# A Helical Minibinder for ATP Synthase Subunit Delta

A lysine, offering both a hydrocarbon stem and a charged tip, stood beside a hydrophobic patch on the target, ATP synthase subunit delta from Gammaproteobacteria.

Target sequence: MAELTTVARPYAKAAFEHAMAENALSSWSDMIDFAAAVVADKQMKSLLSSPHLTHEQQRDAMLKVCEGKLDAQGQNFIKLLSQNHRLLVLPQIADIFEHLKAEFEKTVDARITSAAELTAEQQDKLKQKLALKLGRQVNIEVKIDADLLGGLVIEAEDMVIDGSVRGKLAKLSETLKV

Starting binder: MSEELERAIRFLKVVYEIRLGFLYRALRRARSEEEKRRIKEEIKEVEESMRRALEELIEEYRKQ

This is the structural model for those sequences.
Amino acid sequence: MAELTTVARPYAKAAFEHAMAENALSSWSDMIDFAAAVVADKQMKSLLSSPHLTHEQQRDAMLKVCEGKLDAQGQNFIKLLSQNHRLLVLPQIADIFEHLKAEFEKTVDARITSAAELTAEQQDKLKQKLALKLGRQVNIEVKIDADLLGGLVIEAEDMVIDGSVRGKLAKLSETLKV
Amino acid sequence: MSEELERAIRFLKVVYEIRLGFLYRALRRARSEEEKRRIKEEIKEVEESMRRALEELIEEYRKQ
């Protein structure tokens, strides 16, 4: 029983990261929850546990039952699970996916100090990259500080990334202190 | 009818029974007449799809 959750985790993480990158958490949540409900059905569980069916037959049954509920990427996810003999793990995948989604929805405030102005497009791209790195929704606050000489400083909770020219010069100066 | 065809028919029927079961549960929970109408139409489409799938299965088996 504990091993089903262990097996499920990489699939749940992969689906979650894909859904985050595509801004599709809600639609992936709906797809995975429906597929998990199908797998939990007693008749479907019996079908998926049968030693007389190939993984292709089980895949096709899942896709037929879920017809109209999965987009192309959701269908590909079912195909991947079937190929790896993991369709029966879908309830555990859904549980982990919903946990990851709930944690992501706890927002993180990030302070970005930049040497130069950032366009709205640049801010959006940085926000998306930070969200992927942190696995959390991110609110950004941008401050301009020409004294950085170039680059960015990013502060989020306990994490600090100092990619500024000023920071690199300060570290070099510290190393050379006598 | 051969045991293989009978097994294939039972498999196909079980798959469609599961699919229709989810639609009938959705119909019971539906709150608006528009939602009920959409679900009833989908049920009809699935029942037609089942009939066609069974006919195709039997025809394919005969050609073997």
């Amino acid at each position: 029983m504990a091993e089903l959750t262990t097996v499920a985790r990489p699939y749940a993480k992969a689906a979650f990261e894909h859904a985050m990158a595509e801004n599709a958490l809600s639609s992936w949540s709906d797809m995975i929850d429906f597929a998990a409900a199908v797998v939990a059905d007693k008749q479907m569980k019996s079908l998926l546990s049968s030693p007389h069916l190939t993984h292709e037959q089980q895949r096709d049954a899942m896709l037929k039952v879920c017809e109209g509920k999965l987009d192309a990427q959701g269908q590909n996810f079912i195909k991947l699970l079937s190929q790896n003999h993991r369709l029966l793990v879908l309830p555990q995948i859904a549980d982990i996916f919903e946990h990851l989604k709930a944690e992501f929805e706890k927002t993180v405030d990030a302070r970005i100090t930049s040497a130069a102005e950032l366009t709205a497009e640049q801010q959006d791209k940085l926000k998306q990259k930070l969200a992927l790195k942190l696995g959390r929704q991110v609110n950004i606050e941008v401050k301009i500080d020409a004294d950085l000489l170039g680059g960015l400083v990013i502060e989020a909770e306990d994490m600090v990334i100092d990619g500024s020219v000023r920071g690199k010069l300060a570290k070099l100066s510290e190393t050379l202190k006598v | 009818m051969s045991e293989e065809l009978e097994r294939a028919i039972r498999f196909l029927k079980v798959v469609y029974e599961i699919r229709l079961g989810f639609l009938y549960r959705a119909l019971r929970r539906a709150r608006s007449e528009e939602e009920k109408r959409r679900i009833k139409e989908e049920i009809k489409e699935v029942e037609e799809s089942m009939r066609r799938a069974l006919e195709e299965l039997i025809e394919e088996y005969r050609k073997q």

The 64-residue binder laid its first helix across this patch, alongside that lysine, Lys64. Each binder mutant was compared with its parent, the best design so far, and its mutations were kept only where stated. All structures and effects were computed rather than measured, and real binding may differ.

## Threonine in place of Val15

Val15 rested against target Ala61 and Lys64. Taken on its own, threonine appeared to disfavor predicted binding. It kept only the Ala61 contact, and its hydroxyl probably suited this nonpolar spot poorly.

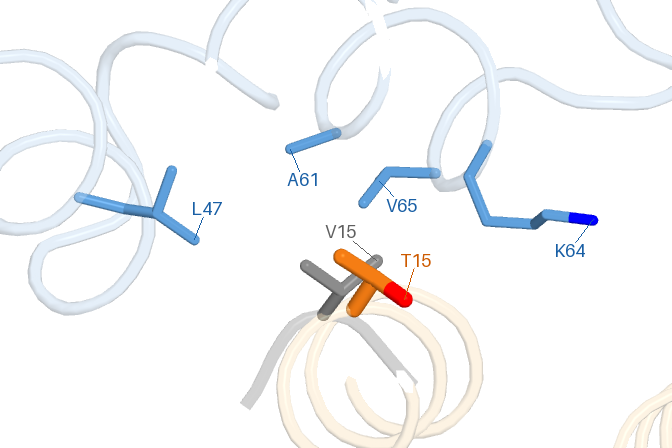
Threonine (orange) in place of Val15 (gray), with target Leu47, Ala61, Lys64 and Val65 (blue). The close-ups each come from a single predicted structure, whose polar contacts are dashed; only those that persist from model to model count as bonds in the text.

## Tyrosine, aspartate and methionine in place of Phe11, Tyr16 and Arg19

Phe11 touched target Leu47 and Leu53, and Tyr16 target Lys64. Arg19 lay on target Val65 and formed a salt bridge with Glu67. When these mutations were introduced, predicted binding weakened greatly. No reliable pose emerged, perhaps partly because the bridge was removed.

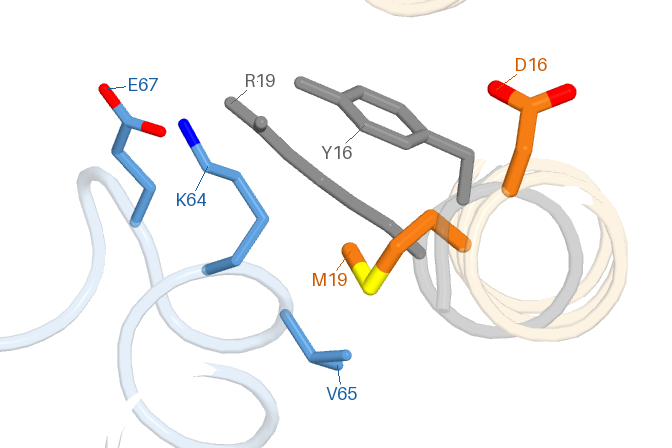
Methionine and aspartate in place of Arg19 and Tyr16, overlaid on the parent's pose near target Lys64 and Glu67.

## Isoleucines in place of Tyr16 and Arg19, arginine in place of Phe22

Tyr16 and Arg19 met target Lys64, Val65 and Glu67, while Phe22 nestled among target Phe34, Ala37, Val38 and Asp41. This mutant merited attention because it severely impaired modelled binding. Its placement was uncertain; arginine plausibly suited Phe22's largely hydrophobic surroundings badly.

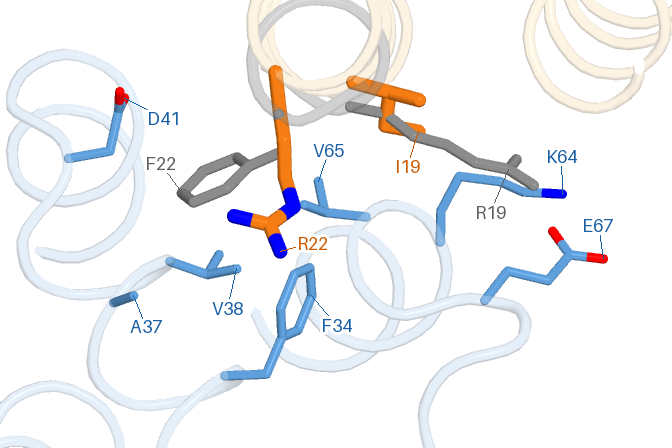
Arginine and isoleucine in place of Phe22 and Arg19, overlaid on the parent's pose near target Phe34, Val38 and Glu67.

## Methionine and isoleucine in place of Phe11 and Val15

Phe11 covered target Leu47 and Leu53, and Val15 target Ala61 and Lys64. The pair probably left the binder holding more tightly, as computed, and this mutant became the parent. Met11 retained both leucines, and Ile15 also reached target Val65, although Arg19 lost its packing against Glu67. Either mutation might have improved the hydrophobic fit.

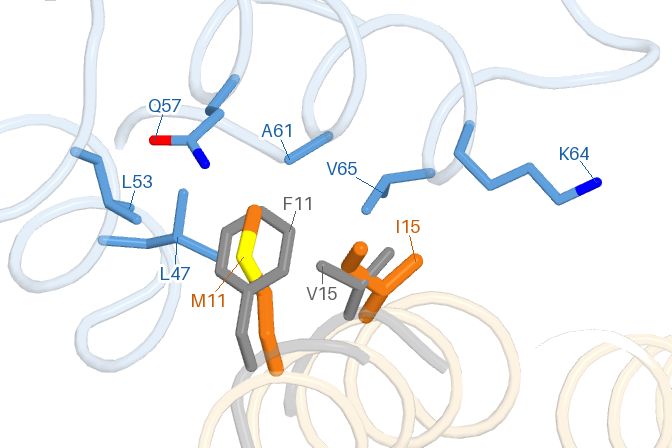
Isoleucine and methionine in place of Val15 and Phe11, with target Leu47, Leu53, Ala61 and Val65.

## Asparagine, methionine and glutamine in place of Met11, Tyr16 and Ile18

Met11 touched the target's two leucines, Tyr16 its Lys64, and Ile18 its Gln43, Met44 and Val65. Taken together, the mutations strongly disfavored predicted binding. The binder could not be placed reliably, possibly because two amides interrupted its hydrophobic face.

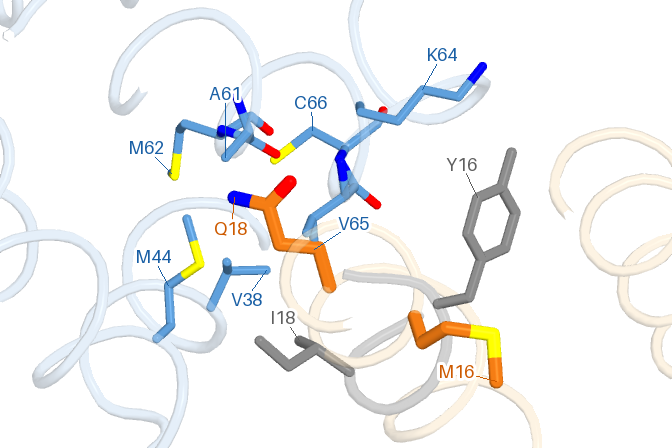
Glutamine and methionine in place of Ile18 and Tyr16, overlaid on the parent's pose near target Met44, Lys64 and Val65.

## Phenylalanine and histidine in place of Met11 and Glu42

Met11 lay on the target's leucines, and Glu42, on the second helix, paired with target Lys69. With both mutations introduced, expected binding fell sharply. Phe11 still met both leucines, but His42 made no lasting contact, suggesting that the lost salt bridge contributed.

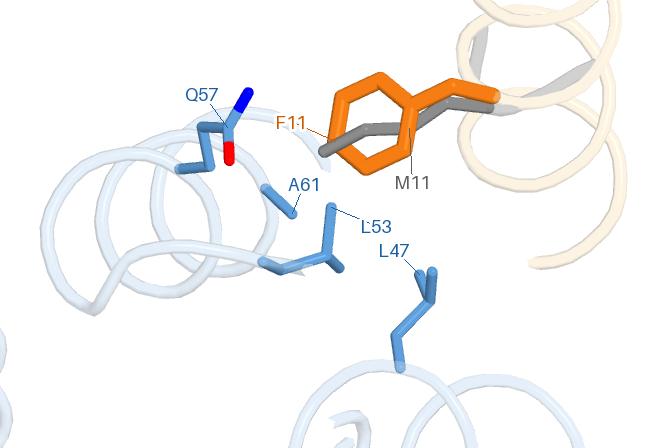
Phenylalanine in place of Met11, with target Leu47 and Leu53.

## Arginine, alanine and glutamine in place of Glu6, Leu12 and Tyr16

Of these first-helix residues, only Tyr16 consistently touched the target, at Lys64. The mutant was notable for impairing predicted binding. Phe22 gained contact with target Asp41, but Gln16 left Lys64, whose stem may have preferred an aromatic neighbor.

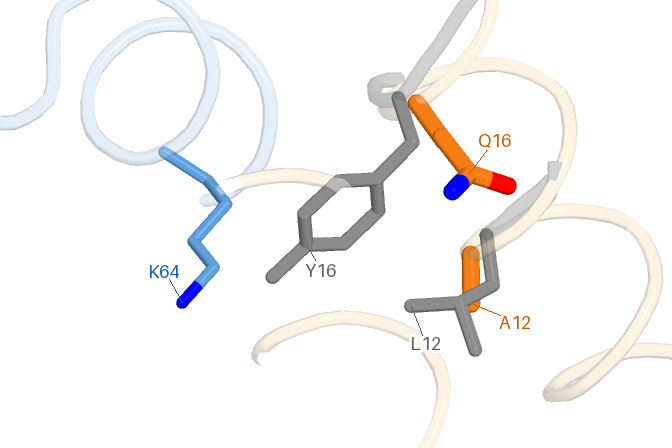
Glutamine and alanine in place of Tyr16 and Leu12, with target Lys64.

## Glutamate, valine and glutamine in place of Arg10, Ile15 and Tyr16

Arg10 had no regular target partner, while Ile15 and Tyr16 together covered target Ala61, Lys64 and Val65. By prediction, these mutations probably loosened binding. Val15 kept all three contacts and binder Ser49 gained a hydrogen bond to Lys64, but Gln16 again disengaged, a possible cause.

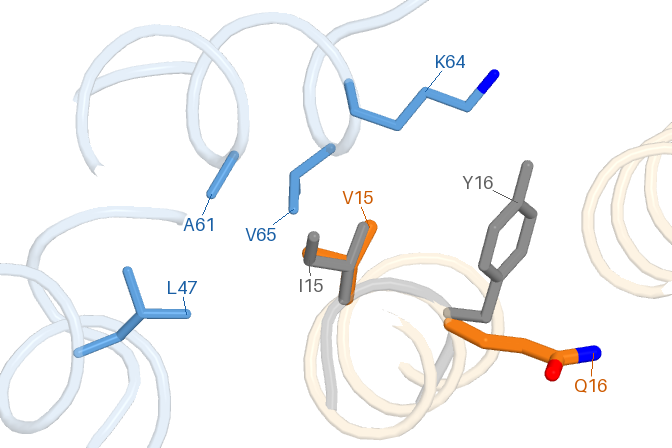
Valine and glutamine in place of Ile15 and Tyr16, with target Ala61, Lys64 and Val65.

## Lysine and valine in place of Glu17 and Ile39

Glu17 hydrogen-bonded to target Gln43; Ile39, on the second helix, lacked a persistent target contact. Together, the mutations appeared to disfavor modelled binding. Lys17 merely leaned on Gln43, so the missing hydrogen bond may have mattered.

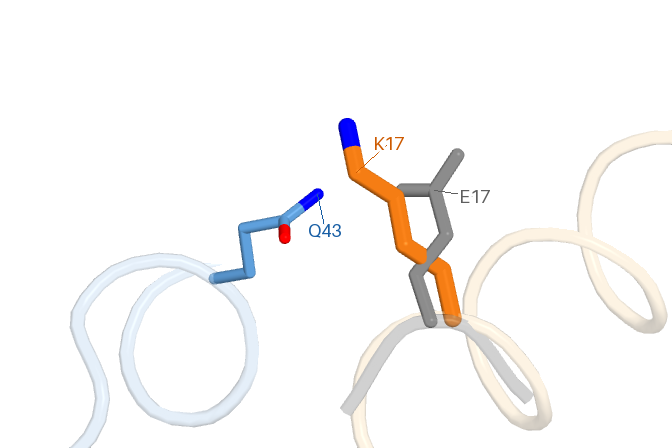
Lysine in place of Glu17, with target Gln43.

## Glutamines in place of Arg19 and Leu23

Arg19 bridged to target Glu67 despite the like charge of nearby Lys64, and Leu23 grazed target Lys69. Once the glutamines were introduced, predicted binding weakened drastically. No dependable pose remained, perhaps because neutral glutamine could not replace the ion pair.

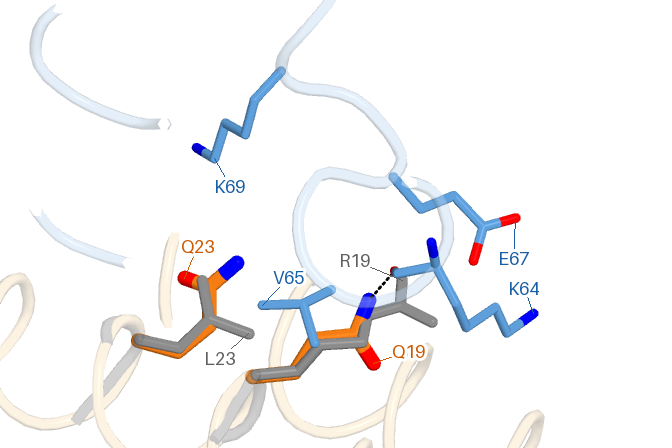
Glutamines in place of Arg19 and Leu23, with target Lys64, Glu67 and Lys69.

## Isoleucine, phenylalanine and tyrosine in place of Val14, Tyr16 and Arg19

Val14 brushed target Gln43 and Leu47, while Tyr16 and Arg19 engaged target Lys64, Val65 and Glu67. This mutant deserved a look because it greatly impaired computed binding. Like every mutant lacking Arg19, it had no trustworthy pose, which implicated the arginine without isolating it.

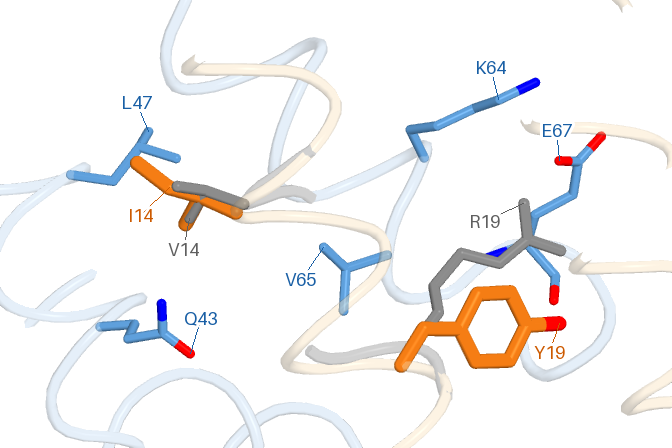
Tyrosine and isoleucine in place of Arg19 and Val14, overlaid on the parent's pose near target Gln43, Leu47 and Glu67.

## Leucines in place of Met11 and Val14, arginine in place of Lys63

Met11 touched the target's leucines, Val14 skimmed its Gln43 and Leu47, and second-helix Lys63 had no stable contact. The mutations probably tightened binding, as modelled, and were carried forward. Leu11 kept both contacts and Leu14 settled against Gln43 and Leu47, perhaps filling space that valine had left. Binder Arg25 gained a salt bridge to target Asp41, although Ile15 lost target Val65 and Glu17 lost its hydrogen bond.

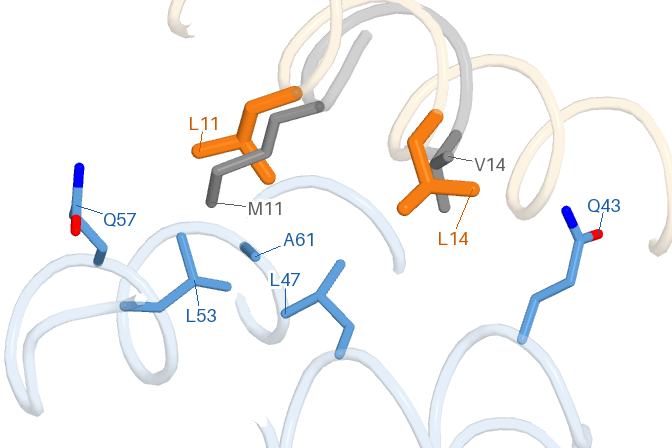
Leucines in place of Met11 and Val14, with target Gln43, Leu47 and Leu53.

## Proline and methionine in place of Leu14 and Phe22

Leu14 met target Gln43 and Leu47, and Phe22 the patch around target Phe34. Taken as a pair, the mutations heavily disfavored predicted binding. Both positions kept most contacts, but Met22 missed target Asp41, and Arg19 stopped packing against target Val65 and Glu67. Proline may have distorted the helix.

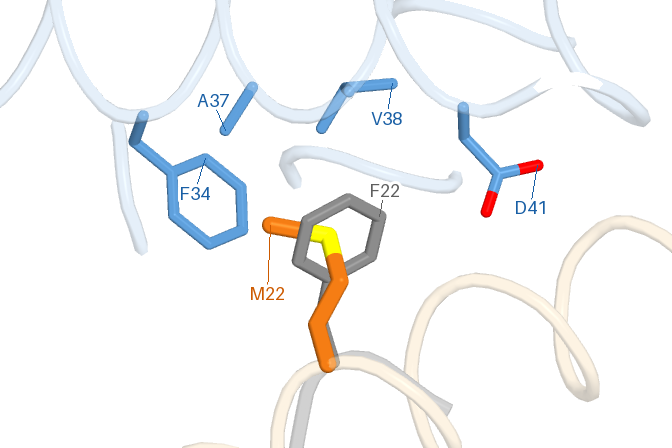
Methionine in place of Phe22, with target Phe34, Ala37, Val38 and Asp41.

## Phenylalanine and valine in place of Leu11 and Ile18

Leu11 touched the target's leucines, and Ile18 its Gln43, Met44 and Val65. When both were replaced, expected binding dropped steeply. Phe11 added target Ala61, Val18 traded Gln43 and Met44 for Asp41, and the Arg25 bridge disappeared. Redistributing bulk plausibly unsettled the helix's fit.

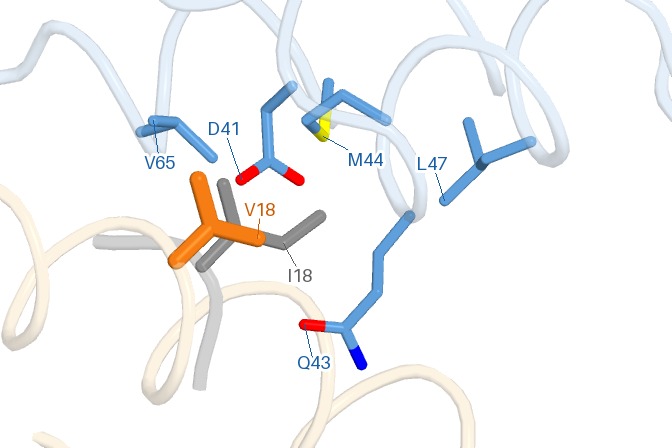
Valine in place of Ile18, with target Asp41, Gln43, Met44 and Val65.

## Glutamate, phenylalanine and proline in place of Tyr16, Leu23 and Arg25

Tyr16 leaned on target Lys64, Leu23 just reached target Lys69, and Arg25 paired with target Asp41. The mutant was instructive because it badly impaired predicted binding. Its pose was unresolved; proline removed a bridging side chain and may have disrupted the helix.

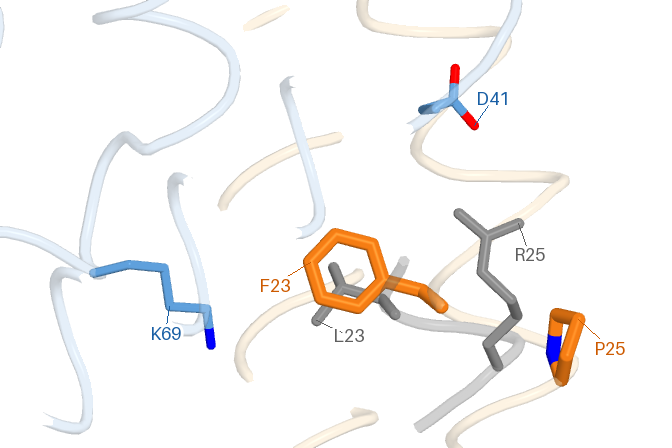
Phenylalanine and proline in place of Leu23 and Arg25, overlaid on the parent's pose near target Asp41 and Lys69.

## Asparagine and aspartate in place of Leu11 and Glu17

Leu11 covered target Leu47 and Leu53, while Glu17 lightly touched target Gln43. The pair probably left the binder holding less tightly, as computed. Asn11 only grazed Leu53 and Asp17 lost contact, presumably because these short, polar side chains covered the surface poorly.

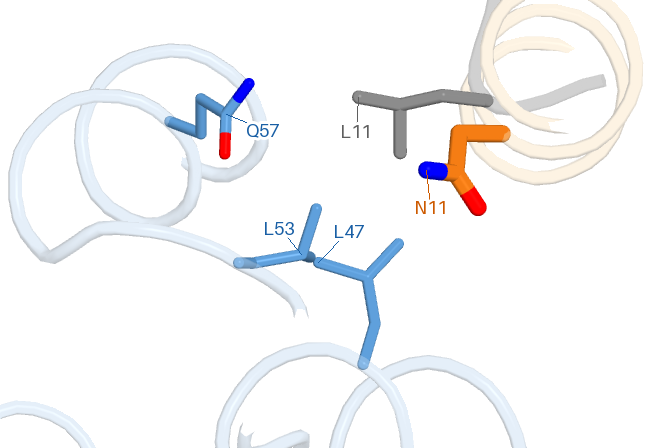
Asparagine in place of Leu11, with target Leu47 and Leu53.

## Aspartate in place of Ala53

Ala53, on the binder's second helix, made no sustained target contact. Taken on its own, aspartate appeared to favor predicted binding, and it was kept. Asp53 formed a salt bridge with target Lys64, the likely source of the gain.

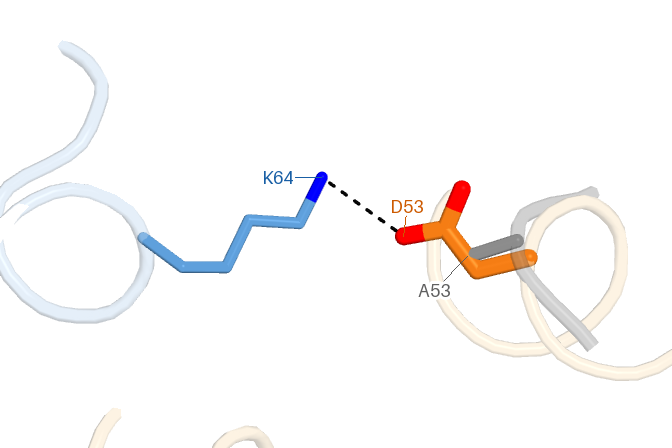
Aspartate in place of Ala53, with target Lys64.

## What the predictions favored

This last mutant was the best overall, with a confidently modelled interface and far better predicted binding than the start. It carried the new residues Leu11, Leu14, Ile15, Asp53 and Arg63.

Final binder: MSEELERAIRLLKLIYEIRLGFLYRALRRARSEEEKRRIKEEIKEVEESMRRDLEELIEEYRRQ

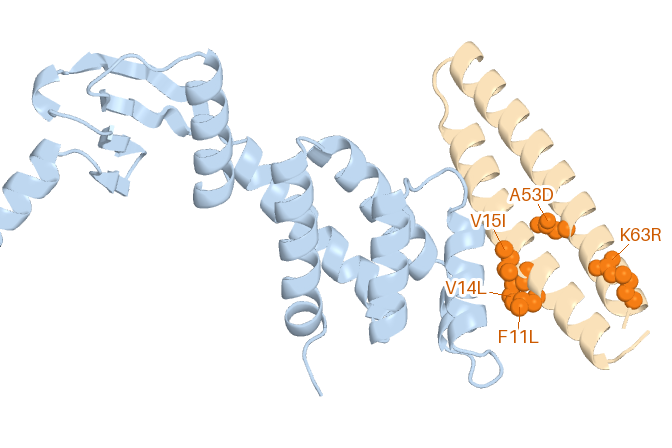
The final complex, with the target pale blue, the binder pale orange and side chains differing from the start as orange spheres.

The predictions favored a hydrophobic stripe on the binder's first helix. Aliphatic Leu11, Leu14, Ile15 and Ile18 covered target Met44, Leu47, Leu53, Ala61 and Val65, while aromatic Phe22 sat by target Phe34 and Tyr16 against target Lys64. Around this stripe they favored complementary charges: binder Arg19, Arg25, Glu42 and Asp53 opposite target Glu67, Asp41, Lys69 and Lys64, respectively.

They disfavored polar residues within the stripe, proline in the first helix and the removal of salt bridges. Most of these preferences were inferred from combined mutations; only threonine at binder position 15 and aspartate at 53 were tested alone.